Mutations in a minibinder against a Methylobacterium thioesterase superfamily protein

The target is a thioesterase superfamily protein from Methylobacterium.

Target sequence: MSSEPPAAVPDWGAPVIRTIAMPADTNPAGDIFGGWLMAQMDLAAGNVAARRARGRCATIAVEGMTFLHPVSVGDEVSLYARIVAVGRSSIRIQIEAWRRARESEETIKVTQALFTFVAIDKDRRPRPVPPEPAPPTAGDNGGFGAWSV

Starting binder sequence: MDVTKEMTLKSLRKFIKELNRELDFEDEDDLDLFDDVIEQYYDNKDKPEDEIVTINYRLDEDDQ

In silico complex, binder last:
Amino acid sequence: MSSEPPAAVPDWGAPVIRTIAMPADTNPAGDIFGGWLMAQMDLAAGNVAARRARGRCATIAVEGMTFLHPVSVGDEVSLYARIVAVGRSSIRIQIEAWRRARESEETIKVTQALFTFVAIDKDRRPRPVPPEPAPPTAGDNGGFGAWSV
Amino acid sequence: MDVTKEMTLKSLRKFIKELNRELDFEDEDDLDLFDDVIEQYYDNKDKPEDEIVTINYRLDEDDQ
């Protein structure tokens, strides 16, 4: 029986948040709160939404939230995000949280959810999401665009 | 086809969650429907939970 490759983080680019779960994030029994992880997911998704909208966003809904595995103190937690739809004012973002124990190469998906945001103006009214900028064009073979300054 | 519905603000929040789960967000008509309802929610957002609000939205041409 051939071995399968280990599970891998999604191919969505660098994590939006990478952090270490700390004792201050635990409940009295020493377990990392699910609420802490939910807050990290909201921060990650909100960061992506605000960047895409070039401004303030409000969370409308969170769907499909699952807690598949626990997080322990000392785990590296990485949050990956992908925009899956952009409407006139709404932005939908898939989030996955993955953990890695300090002394291991193994990563495990611990949570996922779909976040829906609406872009809002200074009066907290829905506003248009701006058009996506043209992709970087240094030859379109995808080489060093993200690395250039 | 235009649709007019009356519901409480509380029910409108539930309706938005239903739309978010059920619509096909690769379909531009569904994206527009969702965003139209969201704009109308924001028109009424600060009203009491039990206040009846009126919303209007457009369904695809193939609806009868």

Every structure and outcome here is a model's prediction, not an experimental measurement.

The first design mutates binder phenylalanine 25 to tryptophan and aspartate 35 to glutamine. Phe25, in a loop, rests against target Arg92, while Asp35, in helix 2, hydrogen-bonds to target Ser90 and the backbone of Arg88 and Ser89. Is this pair likely to harm binding? No, it is predicted to be neutral, and the starting design stays. Trp25 spreads across target Ala85, Val86, Gly87, Ser90, Arg92 and Thr116, but Gln35 hydrogen-bonds only to target Ser89. A gain in packing may offset a loss of polar contacts.

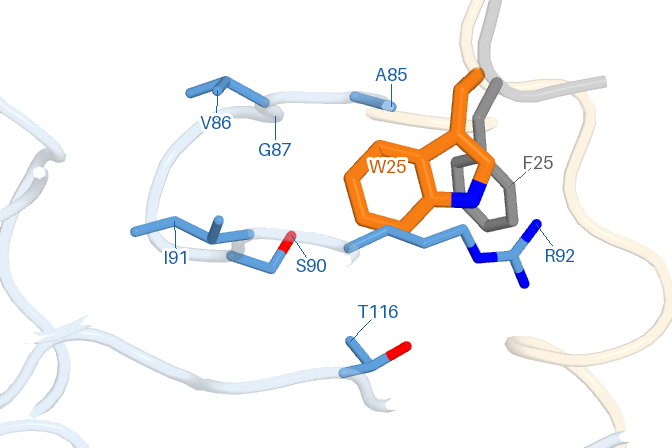
Phenylalanine 25 to tryptophan near target Val86, Arg92 and Thr116, with the old side chain gray, the new one orange and target residues blue. Dashes in these pictures mark polar contacts in a single prediction; only those that persist from model to model count as bonds in the text.

In binder helix 2, Ile38 lies against target Ile60 and Val118, while Tyr41 makes no lasting contact. What does mutating isoleucine 38 to alanine and tyrosine 41 to valine do to affinity? It raises predicted affinity, and both mutations are carried forward. Ala38 only grazes the target, Val41 meets target Ile60, and binder Glu39 gains a hydrogen bond to target Ser89. The smaller side chains may let the helix settle better, though neither can be credited alone.

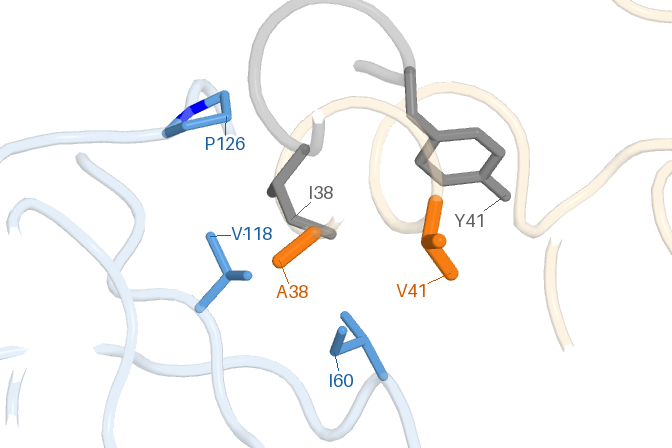
Isoleucine 38 to alanine and tyrosine 41 to valine, with target Ile60, Val118 and Pro126.

On the same helix, Leu31 brushes target Val86 and Gly87, while Tyr42 nestles among target Ala58, Ile60, Ile120, Arg124 and Pro126 and hydrogen-bonds to the Arg124 backbone. How does mutating leucine 31 to histidine and tyrosine 42 to methionine change affinity? It probably lowers it greatly. His31 bonds to the target Gly87 backbone, and Met42 keeps much of the nonpolar contact but loses the hydrogen bond. That loss may matter, as may binder Val41 leaving target Ile60.

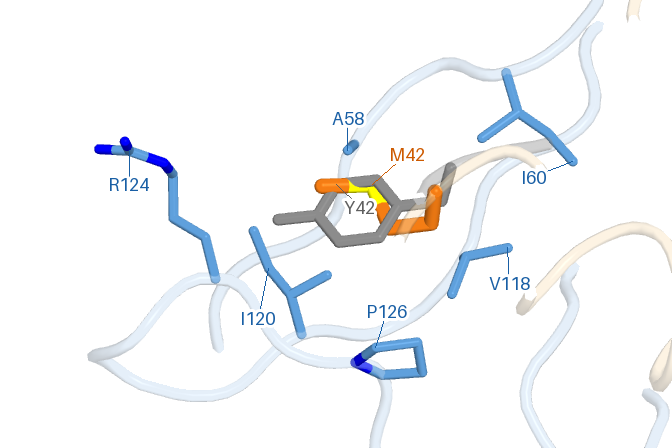
Tyrosine 42 to methionine, with target Ala58, Ile60, Ile120, Arg124 and Pro126.

Binder Lys17, in helix 1, leans on target Glu63, and Asp46, in a loop, has no steady partner. With lysine 17 to isoleucine and aspartate 46 to serine, which way does binding move? No real shift is predicted, so neither is kept. Ile17 still touches Glu63 and Ser46 stays free, suggesting that neither original charge is essential.

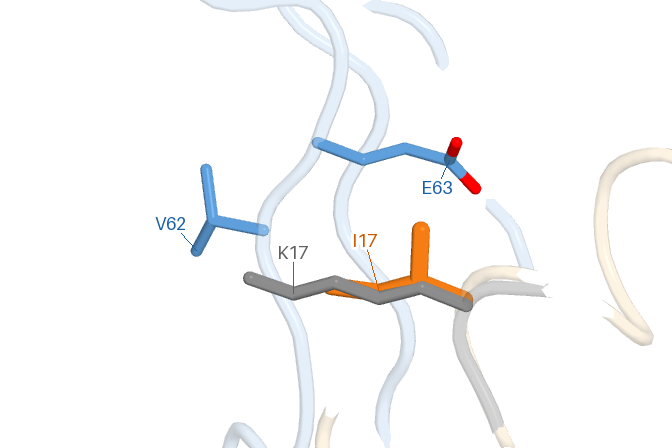
Lysine 17 to isoleucine, with target Val62 and Glu63.

Binder Ile16, in helix 1, just reaches target Ile60 and Ala61. Would mutating isoleucine 16 to leucine give better or worse binding than the best design so far? Neither; the prediction is about the same, and Ile16 stays. Leu16 sits more fully against Ile60, but the exchange of similar nonpolar side chains seems to add little.

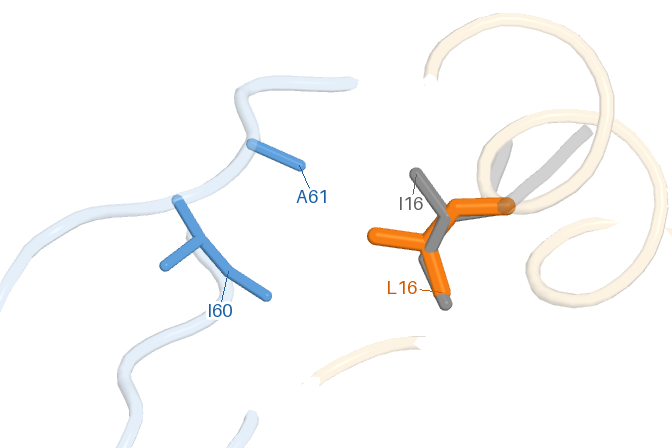
Isoleucine 16 to leucine, with target Ile60 and Ala61.

Binder Leu59, in strand 2, has no regular contact with the target. Is binding diminished by mutating leucine 59 to glutamate? No, predicted binding is about the same, and the mutation is left behind. Glu59 also makes no steady contact, which probably explains why the charge is tolerated.

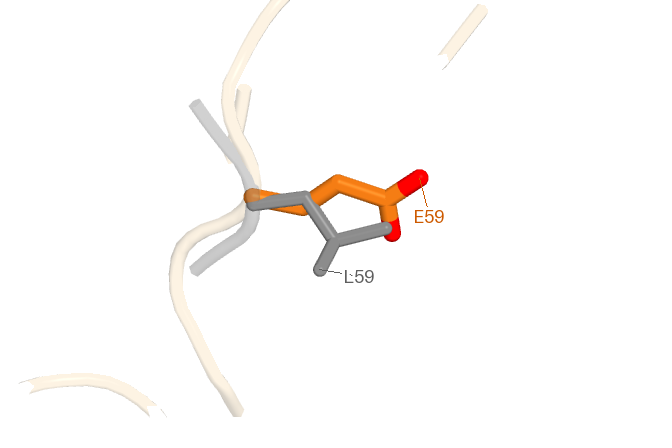
Leucine 59 to glutamate, with no target residue near enough to draw.

In binder helix 1, Asn20 hydrogen-bonds to target Arg92 and Thr116, and Arg21 forms a salt bridge with target Glu63. Is mutating asparagine 20 to tyrosine and arginine 21 to histidine likely to be harmful? Yes, it is predicted to be very harmful. Tyr20 lies against target Arg92 and Leu114 without those hydrogen bonds, and His21 scarcely reaches Glu63. Trading polar bonds for bulk may be the cause, but either mutation could be responsible.

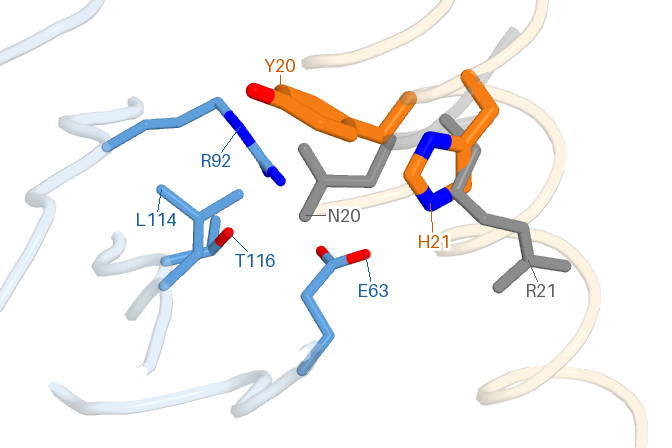
Asparagine 20 to tyrosine and arginine 21 to histidine, with target Glu63, Arg92, Leu114 and Thr116.

In the best design so far, Arg21 still pairs with target Glu63, and Ala38 skims target Ile60 and Val118. What does mutating arginine 21 to lysine and alanine 38 to isoleucine do to affinity? It lowers predicted affinity sharply. The binder cannot be placed reliably, so contacts offer no explanation. Isoleucine fits the starting design, but might crowd the interface alongside binder Val41; the shorter lysine could also contribute.

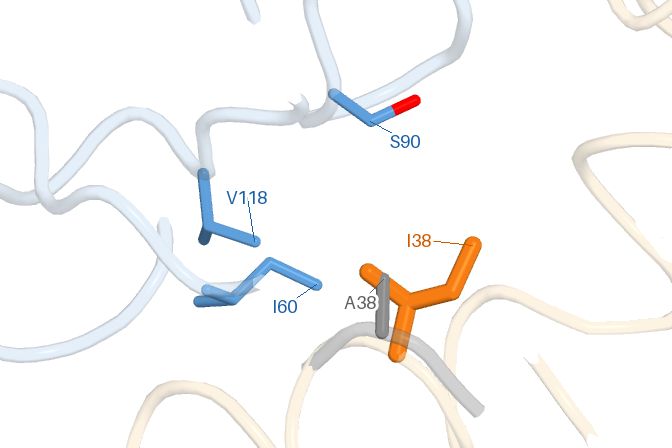
Alanine 38 to isoleucine, laid onto the earlier design's pose, with target Ile60, Ser90 and Val118.

Binder Asp35 sits against target Gly87 and Arg88 and hydrogen-bonds along the stretch from Arg88 to Ser90. How does mutating aspartate 35 to glutamate change affinity? It probably lowers it greatly. Glu35 still bonds along that stretch, but binder Asp32 loses its salt bridge to target Arg88, and binder Phe34 leaves target Ser90. The longer acid may displace its neighbors. Length alone is an incomplete explanation, since the equally long glutamine is tolerated alongside Trp25 in the first design.

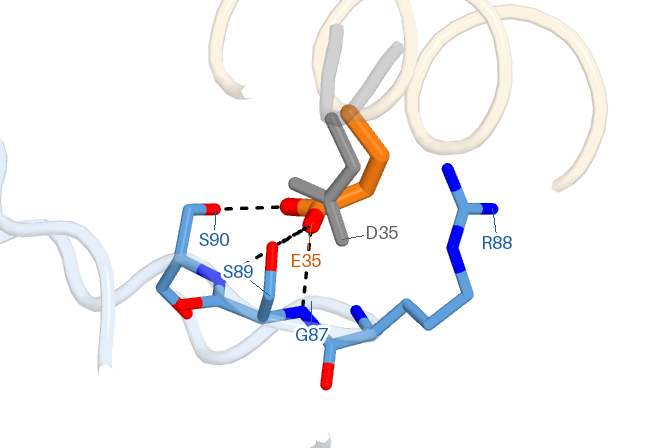
Aspartate 35 to glutamate, with target Gly87, Arg88, Ser89 and Ser90.

In binder helix 2, Phe34 presses on target Ser90, Arg92 and Thr116, while Leu31 lightly meets target Val86 and Gly87. With leucine 31 to serine and phenylalanine 34 to glycine, in which direction does binding go? Steeply downward, by prediction, and no dependable bound arrangement emerges. Glycine removes the aromatic ring and tends to destabilize helices, which could explain this, although Ser31 may share the blame.

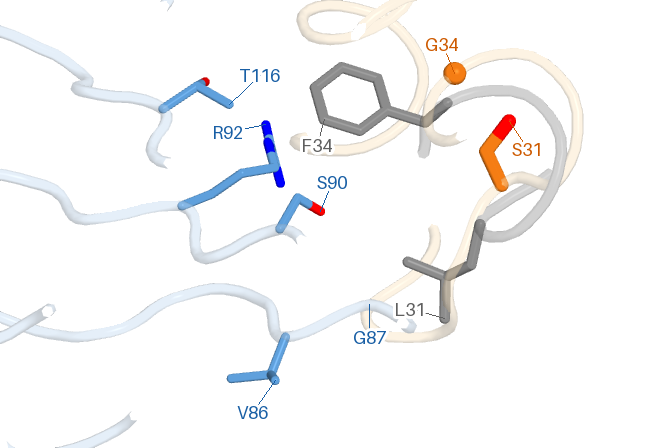
Phenylalanine 34 to glycine and leucine 31 to serine, laid onto the earlier design's pose, with target Val86, Gly87, Ser90, Arg92 and Thr116.

Binder Asp35 holds the target loop around Arg88, and Tyr42 covers the patch around target Ile120. Would a design with aspartate 35 to glutamate and tyrosine 42 to histidine bind better or worse than the best design so far? It is expected to bind far worse, and its position on the target is uncertain. Glu35 is already damaging alone, so this says little about histidine.

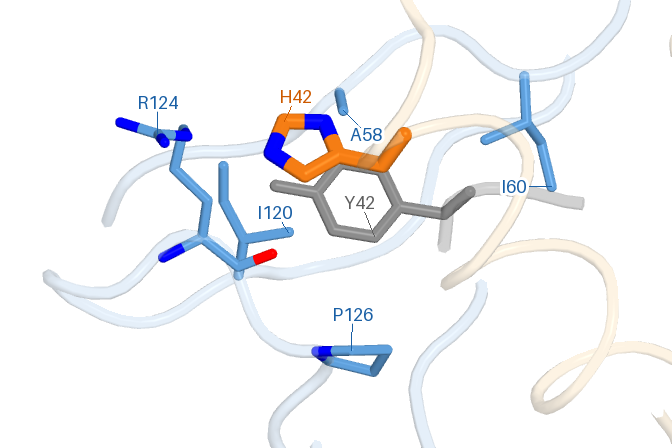
Tyrosine 42 to histidine, with target Ala58, Ile60, Ile120, Arg124 and Pro126.

Binder Lys17 touches target Glu63 without forming a salt bridge. Is binding diminished by mutating lysine 17 to leucine? No, computed binding holds level, and lysine stays. Leu17 makes the same contact, as isoleucine does, so this position probably contributes through its carbon chain more than its charge.

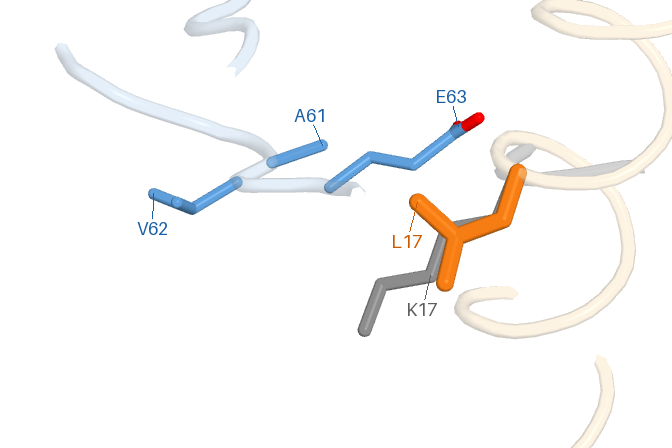
Lysine 17 to leucine, with target Ala61, Val62 and Glu63.

Binder Arg13, in helix 1, grazes target Ile60, and Phe25 now rests on target Ala85 and Arg92. Is mutating arginine 13 to tyrosine and phenylalanine 25 to tyrosine likely to harm binding? Yes, harm is predicted. Tyr13 remains marginal, while Tyr25 leaves Arg92 and lies on target Val84 and Ala85. The added hydroxyl may redirect the ring, though its effect is not isolated.

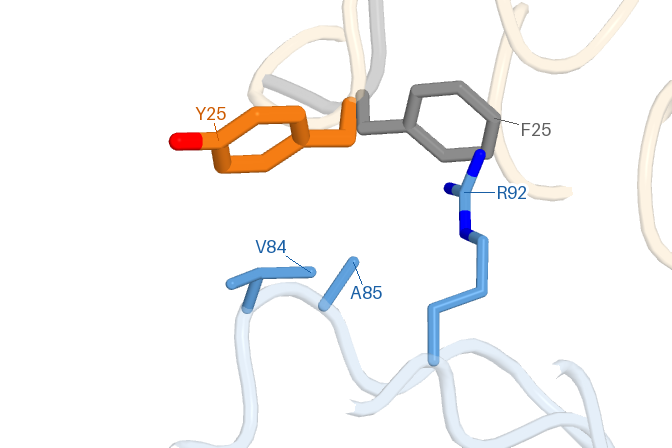
Phenylalanine 25 to tyrosine, with target Val84, Ala85 and Arg92.

The binder's loop residue Asp46 has no persistent target contact. What does mutating aspartate 46 to valine do to affinity? It leaves modelled affinity about unchanged and is not kept. Like serine, valine finds no steady partner here, suggesting that the position contributes little.

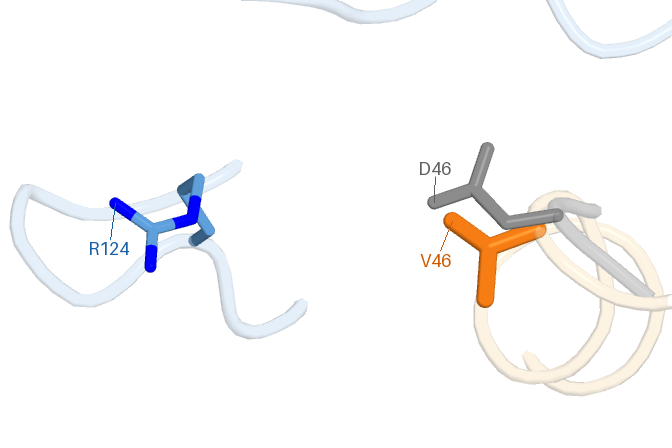
Aspartate 46 to valine, with target Arg124.

Binder Asn20 hydrogen-bonds to Arg92 and Thr116 on the target's strands. How does mutating asparagine 20 to serine change affinity? It is predicted to raise it, making this the best design so far. Ser20 gives up Thr116 but hydrogen-bonds to target Glu63 and Arg92, with a backbone hydrogen bond to Arg92 as well. A short side chain whose hydroxyl both donates and accepts may suit these oppositely charged neighbors.

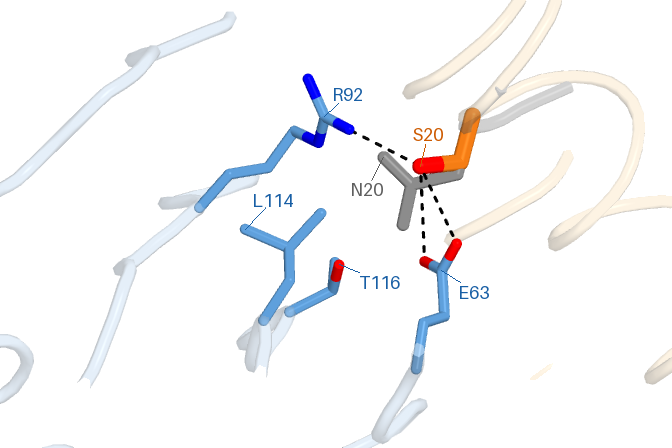
Asparagine 20 to serine, with target Glu63, Arg92, Leu114 and Thr116.

Binder Ser20 now links target Glu63 and Arg92, while Asp35 still bonds to target Arg88, Ser89 and Ser90. With serine 20 to arginine and aspartate 35 to tryptophan, which way does binding move? Predicted binding deteriorates severely, leaving no trustworthy picture of the contacts. Both mutations put large side chains at compact polar sites, so crowding and lost hydrogen bonds are plausible causes.

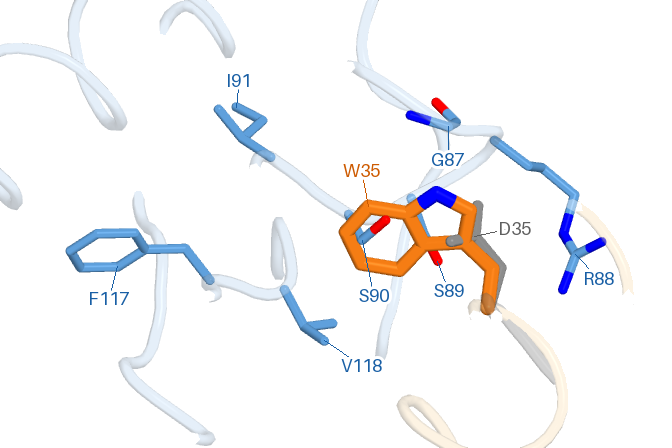
Aspartate 35 to tryptophan, laid onto the earlier design's pose, with target Gly87, Arg88, Ser89 and Ser90.

The best design overall carries asparagine 20 to serine, isoleucine 38 to alanine and tyrosine 41 to valine. It is predicted to bind far better than the start, with a confidently modelled interface.

Final binder sequence: MDVTKEMTLKSLRKFIKELSRELDFEDEDDLDLFDDVAEQVYDNKDKPEDEIVTINYRLDEDDQ

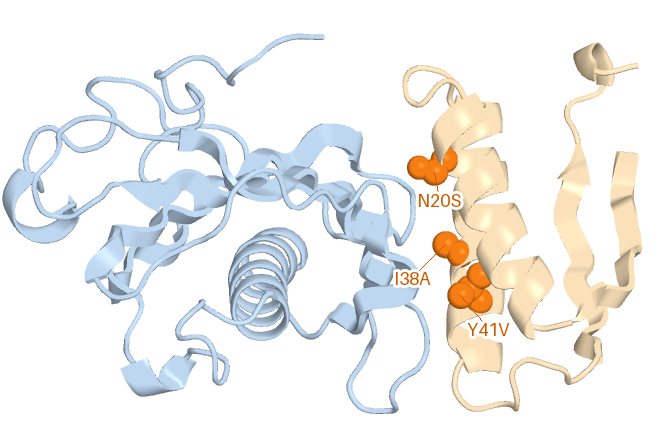
The whole final complex, with the target pale blue, the binder pale orange and the side chains that differ from the start as orange spheres.

The predictions favor a binder whose helix 2 carries most of the interface. Aspartate at position 35 bonds to the target's Arg88 to Ser90 stretch, while binder acids at 32, 36 and 39 pair with target Arg88. Binder Tyr42 covers the nonpolar patch around target Ile60, Ile120 and Pro126, with small nonpolar side chains favored together at 38 and 41. Around target Arg92, the predictions favor phenylalanines at binder positions 25 and 34 and a small polar serine at 20.

Binder positions 16, 17, 46 and 59 tolerate the substitutions tried, without predicted gain. The clearest thing to avoid is glutamate at 35, however conservative it looks. Paired mutations also argue, less directly, against bulk at 20, replacing Arg21, restoring isoleucine at 38 alongside Val41, and giving up Phe34 or Tyr42.